# Mutating a minibinder against peptide-methionine (R)-S-oxide reductase

The target is an arthropod peptide-methionine (R)-S-oxide reductase.

Target sequence: MATSFVVDRENLKQRLTNLQYNVTQNGYTEEPFTGEYNNCNDGGIYSCIVCEQQLFTSETKYESGCGWPAFFDSLDMNKLCFKPDYKKAPRIRTEITCAKCDAHLGHLFENGPKPTGKRYCINSASLKFERFPQQHS

Starting binder sequence: QSLENLLDRVGAKKKQEFNKKLYEKVKKIKNKEDRVEKGLEILLELMKEFNINEIVEKTLKEMGVTSKKEKRKYLKDIIEYYIIDRLDR

Predicted complex (target, then binder):
Amino acid sequence: MATSFVVDRENLKQRLTNLQYNVTQNGYTEEPFTGEYNNCNDGGIYSCIVCEQQLFTSETKYESGCGWPAFFDSLDMNKLCFKPDYKKAPRIRTEITCAKCDAHLGHLFENGPKPTGKRYCINSASLKFERFPQQHS
Amino acid sequence: QSLENLLDRVGAKKKQEFNKKLYEKVKKIKNKEDRVEKGLEILLELMKEFNINEIVEKTLKEMGVTSKKEKRKYLKDIIEYYIIDRLDR
Repeated sequence: MATSFVVDRENLKQRLTNLQYNVTQNGYTEEPFTGEYNNCNDGGIYSCIVCEQQLFTSETKYESGCGWPAFFDSLDMNKLCFKPDYKKAPRIRTEITCAKCDAHLGHLFENGPKPTGKRYCINSASLKFERFPQQHS
Repeated sequence: QSLENLLDRVGAKKKQEFNKKLYEKVKKIKNKEDRVEKGLEILLELMKEFNINEIVEKTLKEMGVTSKKEKRKYLKDIIEYYIIDRLDR
């Protein structure tokens, strides 16, 4: 009998940086071109920094020029929630949160590359990266 | 449609340098009312500086944007979206 994940904000404040905490818990956006994974080209899996749910693979990561990590697809749509974001009215954006812990991840845009046409624009501060094992190249 | 799409044919190293320099210059524009026009001027200046005007013109032509007036309007829309997306996120 285990709940999927229970958010303990005091524990998060202890293990997350101030930026990671504010991005994931308060919906802040990190400064563009500063994120740890903005220029990461290594093969691996990007997981939620709060609950470690796997969210994106490096194989869908691409250079968007936007200043944040961009992915044209997710590992599993069921691991993400999509919510309308009215903060920039009249422009309505689509917020992406982690389906397991509701951490803010970023926004979805419809100006991405083929095959999906979608741009998952994600804060590095919301992610933890684990490199693929290097065994048969 | 987007700055990323306009720069798709630019080499990765040059594209990264261009994008970072564009951001650093545009964020210095403190008056919100001036951002779009001054941002467009910076965008045009950097396209010349990085010698990518021909690539951008080719991409615009493929999108059906051919006149000088249409090109300027298209680039102005792109920089406006850029500002909203990066400075007002």

All structures and outcomes here are computed, not measured, with effects on binding inferred from the interfaces of modelled complexes.

1. The first candidate carries E80K, in helix 5 of the binder, and is predicted to have lower affinity than the starting design. E80 has no consistent contact with the target, yet with lysine in its place the complex cannot be modelled reliably. The contacts do not explain the loss, and the starting design remains the parent.

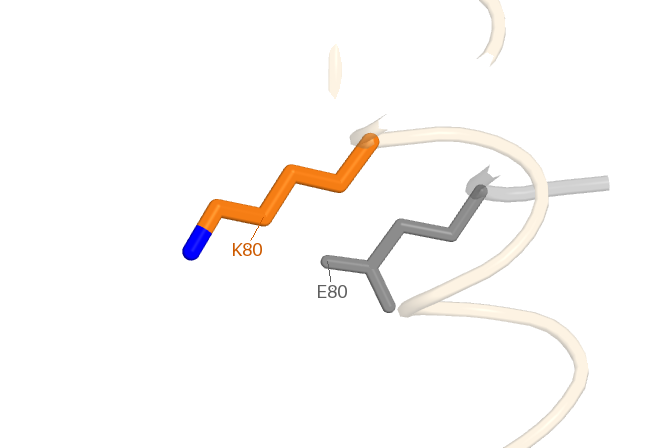
E80K, with no target residue near enough to draw; close-ups show the old side chain in gray, the new one in orange and target residues in blue. Only one of the repeated predictions is pictured each time, with dashes for its possible hydrogen bonds; the discussion ignores those that don't recur across predictions.

2. I84Y and D85Y, made together in helix 5, are predicted to be harmful. In the parent, I84 rests against target R91, while D85 only grazes target W68, R91 and F109. The candidate has no dependable placement on the target. Adjacent aromatic rings may be too bulky here, but neither mutation can be blamed individually, and both are dropped.

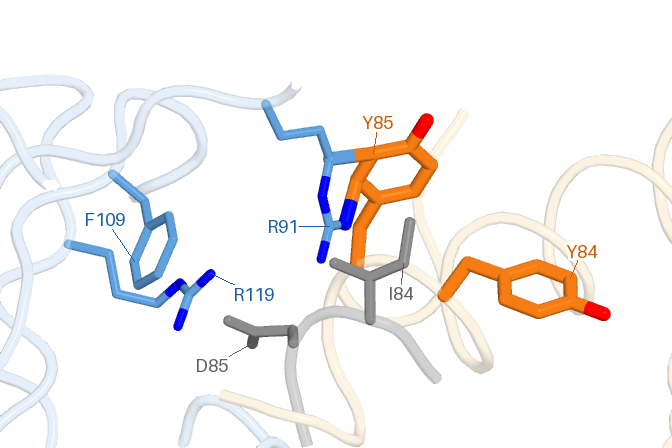
I84Y and D85Y beside target R91, F109 and R119.

3. With Y23G in helix 2, predicted affinity is lower. The parent's tyrosine lies against the target loop formed by E31, P32 and F33, and hydrogen-bonds to E31. Glycine offers neither a ring nor a hydroxyl and tends to destabilize helices, which may be why the model no longer settles on a binding position. Y23 is kept.

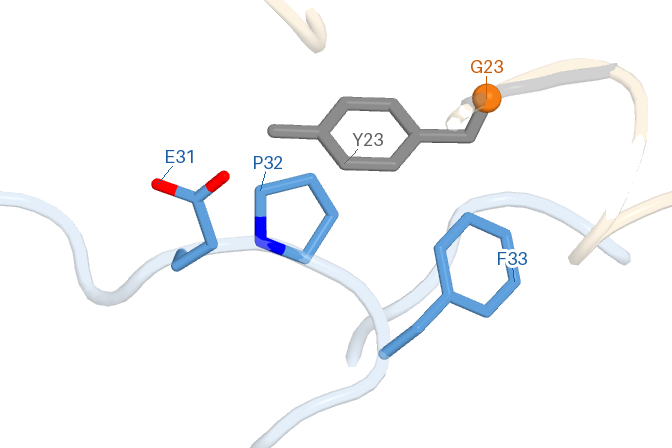
Y23G near target E31, P32 and F33, with the candidate superimposed on the parent's pose.

4. Y81D, in helix 5, is predicted to be helpful. Tyrosine simply leans on target R91, whereas aspartate keeps that contact and adds a salt bridge, so charge pairing is the likely benefit. Elsewhere, binder R89 gains contact with target E30 and P32, and binder R86 stops packing against target C66. This candidate becomes the parent.

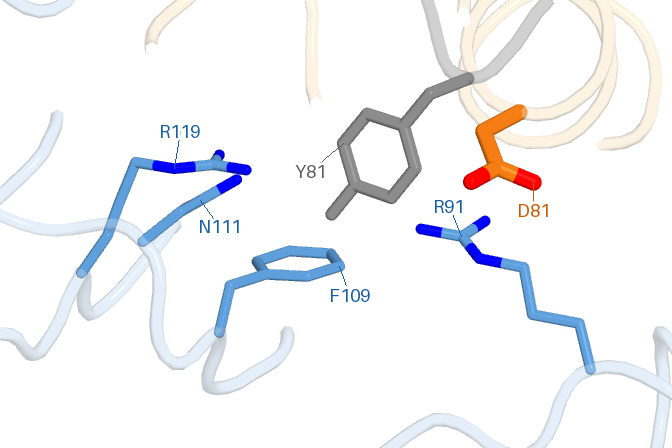
Y81D with target R91, F109, N111 and R119.

5. N19Q lengthens a helix 2 side chain by one methylene group, and predicted affinity is higher. Asparagine touches target F33 and G65 and hydrogen-bonds to the G65 backbone. Glutamine gives up F33 but stays against G65 and bonds to the backbone of both S64 and G65. The extra reach appears to fit the amide better to this target loop, and Q19 is carried forward.

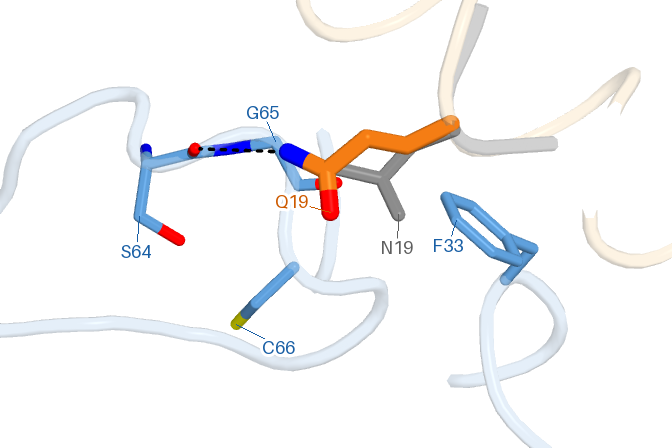
N19Q with target F33, S64, G65 and C66.

6. R86M, in helix 5, is predicted to be very harmful. Methionine preserves the arginine's packing against target P32 and W68 but cannot replace its hydrogen bond to the C66 backbone. Binder Q19 also loses its bond to target S64 and its packing against G65, and binder D85 loses a salt bridge to target R93. New links from binder E4 to target R119 and from binder K15 to the target S64 backbone do not make up the difference. The arginine's polar tip seems to matter, and R86 stays.

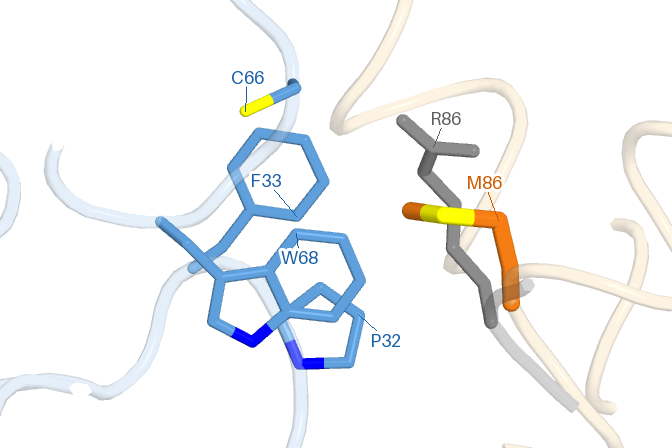
R86M with target P32, F33, C66 and W68.

7. The next candidate has M47F in helix 3, and its predicted affinity is higher. Neither side chain makes lasting contact with the target, and the only gain at the interface is that binder Q19 now touches target F33. The larger ring might adjust the binder's own helix packing, though the contacts do not establish a cause. F47 joins the parent.

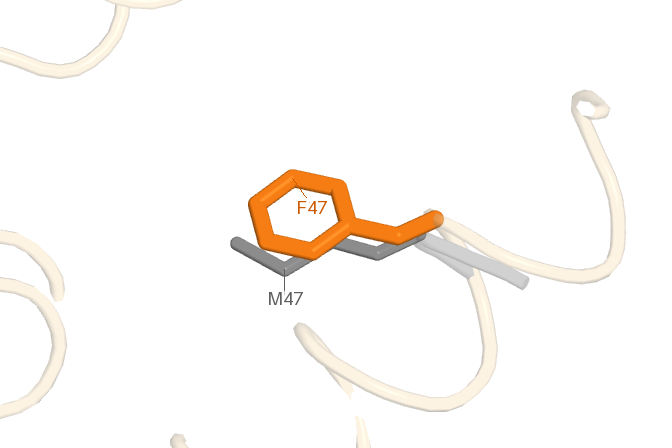
M47F, with no target residue close enough to be shown.

8. Combining K28E in helix 2 with D85I in helix 5 gives much lower predicted affinity. Binder K28 has no regular partner on the target, but D85 now forms salt bridges with target R91 and R93, which isoleucine cannot do. No reliable binding arrangement emerges. The missing carboxylate is a plausible cause, although a contribution from K28E cannot be excluded. Neither mutation is kept.

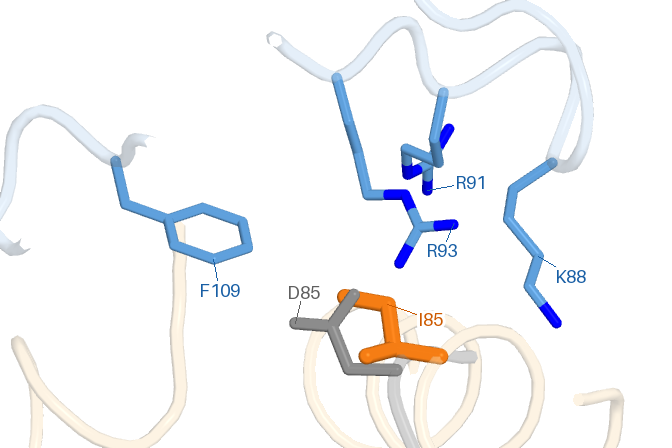
D85I with target K88, R91, R93 and F109.

9. D81Y restores the original tyrosine in helix 5 and is predicted to be strongly harmful. The ring still touches target R91, but the salt bridge is gone. Binder D85 also loses its bridge to target R93, while binder A12 and R89 part from target E63 and E30, respectively. Added contacts from binder Q16 to target F33 and N38, and from binder R86 to target C66, fall short of compensating. Like candidate 4, this points to a preference for negative charge beside target R91, and D81 is retained.

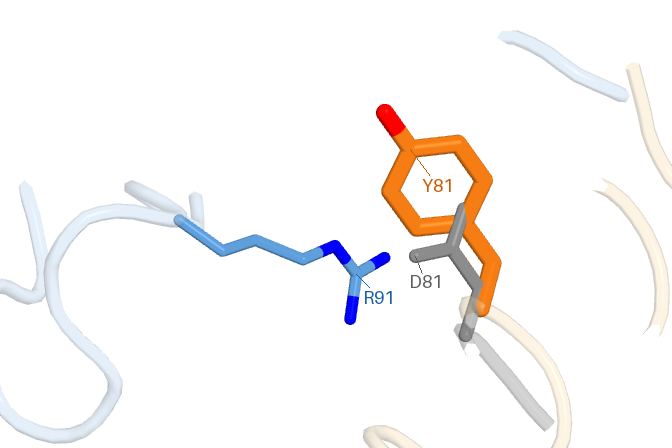
D81Y next to target R91.

10. For R89N, in the loop at the binder's C-terminus, predicted affinity is far lower. Arginine stretches along target T29, E30, E31 and P32 and hydrogen-bonds to the T29 backbone. The shorter, neutral asparagine only brushes target Y28, T29, K87 and K88. Binder Q19 also loses its S64 bond and G65 packing on the target. A long, positive side chain probably suits this acidic loop, and the parent keeps R89.

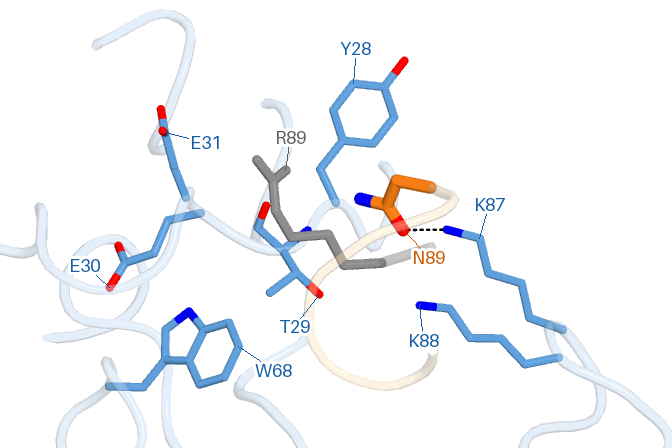
R89N with target Y28, T29, E30, E31, W68, K87 and K88.

11. D85E, in helix 5, is predicted to be harmful. The charge is the same, but glutamate loses the salt bridges to target R91 and R93. It lies against target W68 instead and bonds to target K88 through the backbone, as binder I84 now does too; binder Q16 also picks up target G65. Negative charge alone is apparently insufficient, with aspartate's shorter side chain placing the carboxylate better between the arginines. D85 stays.

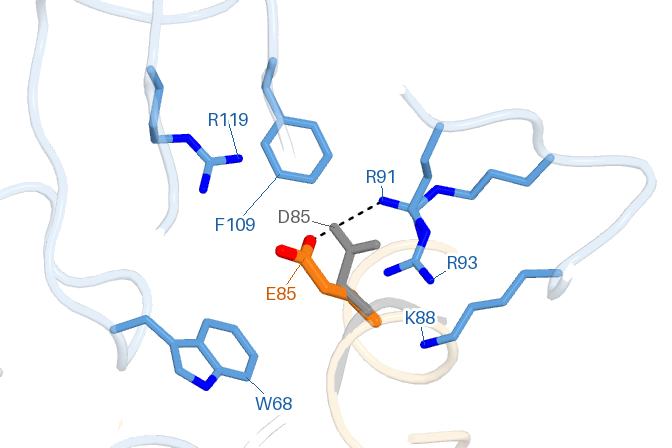
D85E with target W68, K88, R91, R93, F109 and R119.

12. D85L, at the same position, gives much lower predicted affinity. Leucine branches like aspartate but is nonpolar, so it cannot pair with target R91 or R93, and the binder's placement becomes uncertain. As a single mutation, it supports the suspicion from candidate 8 that a hydrophobic residue is poorly suited to this basic patch. The parent is unchanged.

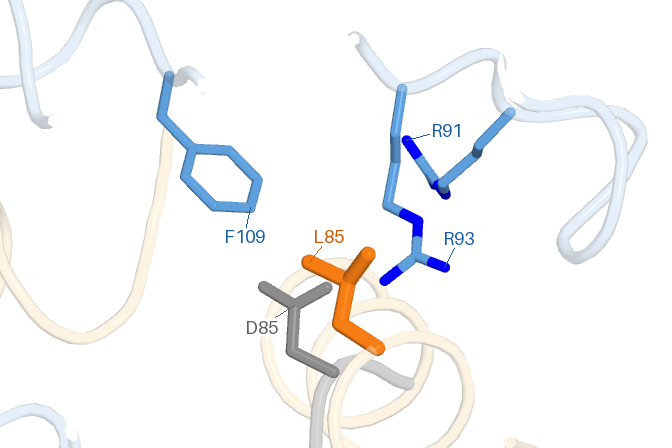
D85L with target R91, R93 and F109.

13. E4R reverses a charge in helix 1 and is predicted to be very harmful. The parent's glutamate touches target S64 and forms a salt bridge with R119. Arginine reaches target C66 and the N111 backbone but also presses against R119, where repulsion is likely. Binder A12 leaves target E63, and binder Q19 loses target F33 and its bond to S64. Although binder Q16 gains target G65 and binder I84 gains a backbone bond to target K88, the candidate is set aside.

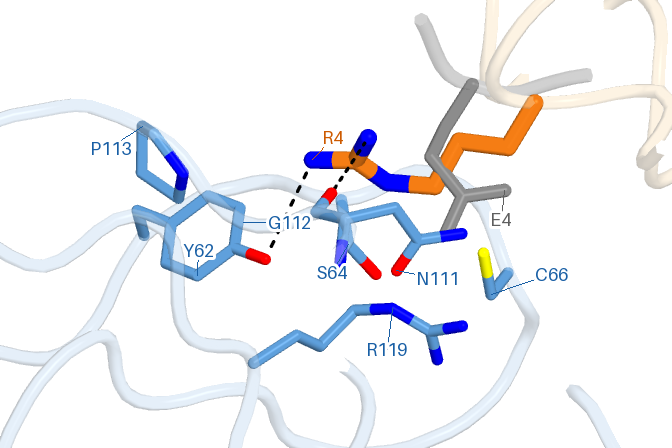
E4R with target Y62, S64, C66, N111, G112, P113 and R119.

14. Y23W enlarges an aromatic side chain in helix 2, and predicted affinity is far lower. Tryptophan still covers target E31, P32 and F33, but the hydrogen bond to E31 disappears, as does binder Q19's contact with target F33. Together with candidate 3, this suggests that the site favors tyrosine's particular combination of ring and hydroxyl. Y23 remains.

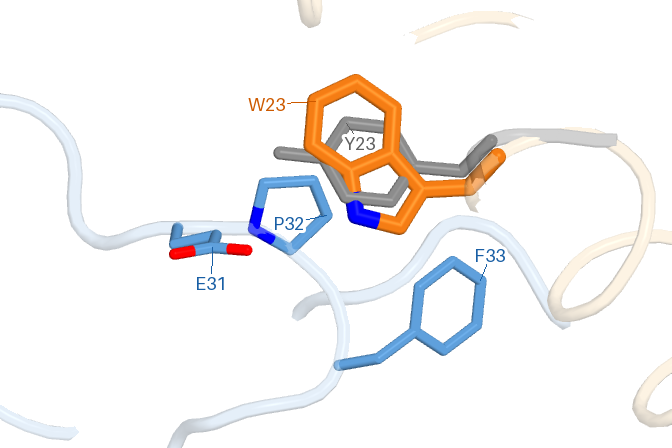
Y23W against target E31, P32 and F33.

15. R86A, in helix 5, is predicted to be severely harmful. Alanine is too short to reproduce the arginine's packing against target P32 and W68 and cannot supply its bond to the C66 backbone. Whereas methionine in candidate 6 at least held the packing, this candidate yields no trustworthy complex. Both the length and the polar end of arginine appear useful, so R86 is kept.

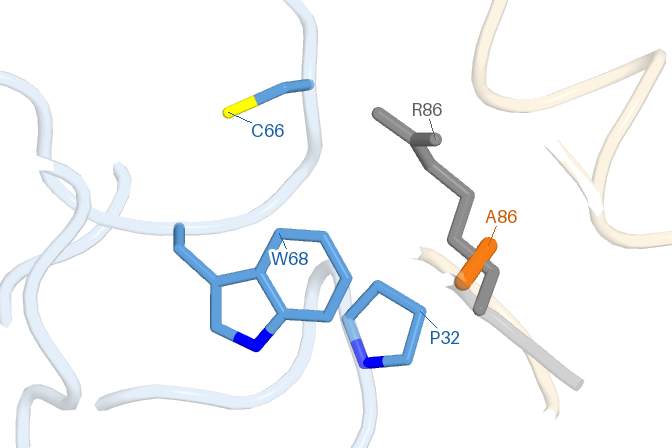
R86A with target P32, C66 and W68.

16. Y82W and I84E, both in helix 5, give higher predicted affinity. Y82 only skims target F33, and W82 has no persistent target contact. E84 keeps the isoleucine's contact with target K88 and adds a salt bridge to R91. Binder N5 also gains a hydrogen bond to the target N111 backbone, while binder Q19 loses target F33. Another acid at the basic patch is an appealing explanation, but the mutations are not tested separately. Both pass into the new parent.

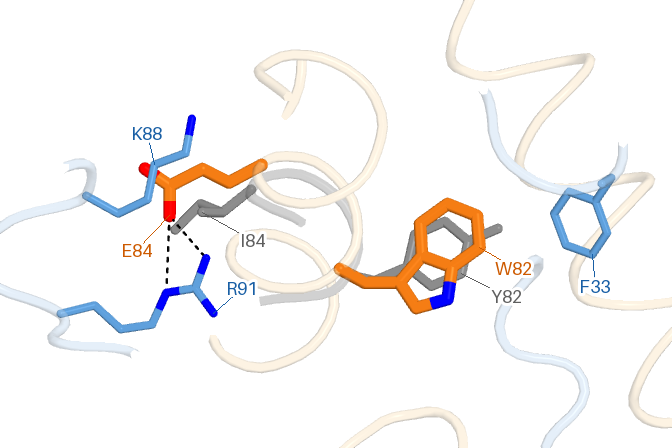
Y82W and I84E with target F33, K88 and R91.

17. With E4K in helix 1, predicted affinity is much lower. In this parent, E4 lies against target C66; lysine trades that contact for a hydrogen bond to the N111 backbone. Binder S2 and N5 both lose their bonds to target N111, and binder A12 loses target E63. As with E4R, a positive side chain near target R119 may unsettle this end of the binder. E4 is retained.

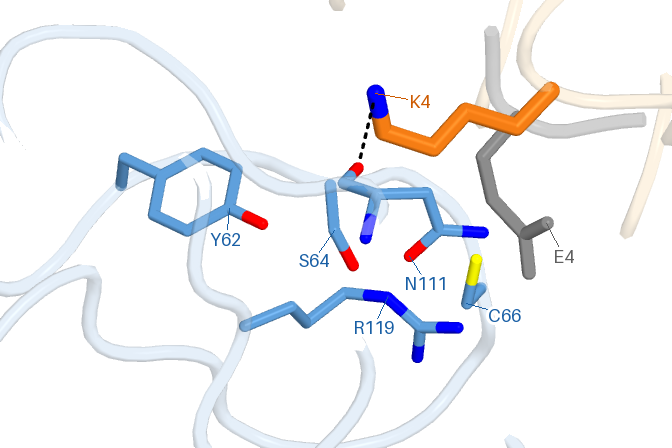
E4K with target Y62, S64, C66, N111 and R119.

18. D85Q and R86S, neighbors in helix 5, are together predicted to be very harmful. Glutamine lacks the charge that pairs D85 with target R91 and R93, and serine lacks the reach that takes R86 to target P32, W68 and the C66 backbone. The model finds no convincing way to seat the binder. The loss agrees with earlier candidates at both positions, though it cannot be divided between the mutations, and both are rejected.

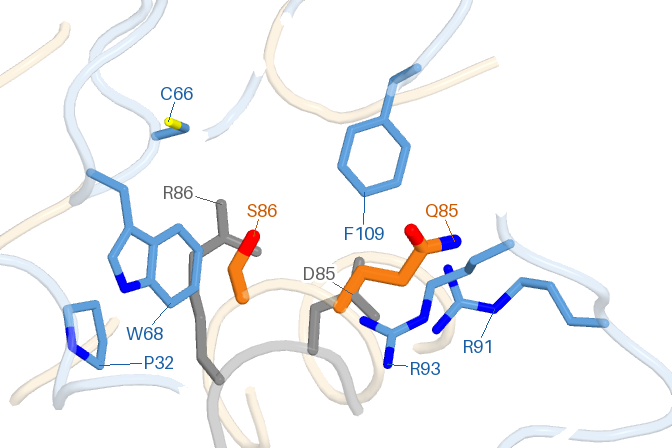
D85Q and R86S near target P32, C66, W68, R91, R93 and F109, with the candidate superimposed on the parent's pose.

The best design overall is candidate 16, which carries N19Q, M47F, Y81D, Y82W and I84E. Its interface is modelled with confidence, and its predicted affinity is far higher than that of the starting design.

Final binder sequence: QSLENLLDRVGAKKKQEFQKKLYEKVKKIKNKEDRVEKGLEILLELFKEFNINEIVEKTLKEMGVTSKKEKRKYLKDIIEDWIEDRLDR

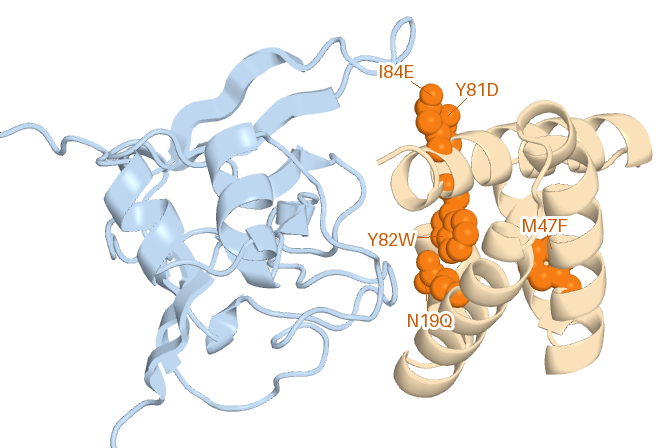
The whole final complex, with the target in pale blue, the binder in pale orange and the side chains that differ from the start as orange spheres.

The predictions favor a binder whose helix 5 presents acidic side chains to the target's basic patch of K88, R91 and R93. Aspartate is preferred over tyrosine at binder position 81, and at 85 even glutamate is a poorer fit than aspartate. Binder E84 and D88 extend the charge pairing, although E84 is assessed only alongside W82. Long basic residues suit binder positions 86 and 89: R86 combines packing against target P32 and W68 with a bond to the C66 backbone, and R89 follows the target loop from T29 to P32.

On helix 2, the models favor glutamine at 19 to reach the backbone of target S64 and G65, and tyrosine at 23 to cover target E31 to F33 while bonding to E31. Binder Q16, K20 and K27 add contacts with target N39, F33 and E31, respectively, but their alternatives are untested. Away from the interface, phenylalanine is favored at binder position 47, for reasons the contacts leave unclear.

The changes to avoid, according to these predictions, are a positive charge at binder position 4 or 80, a hydrophobic residue at 85, a shorter or uncharged replacement for the arginine at 86 or 89, and any substitution at 23 that keeps the packing but sacrifices the hydrogen bond, or removes both.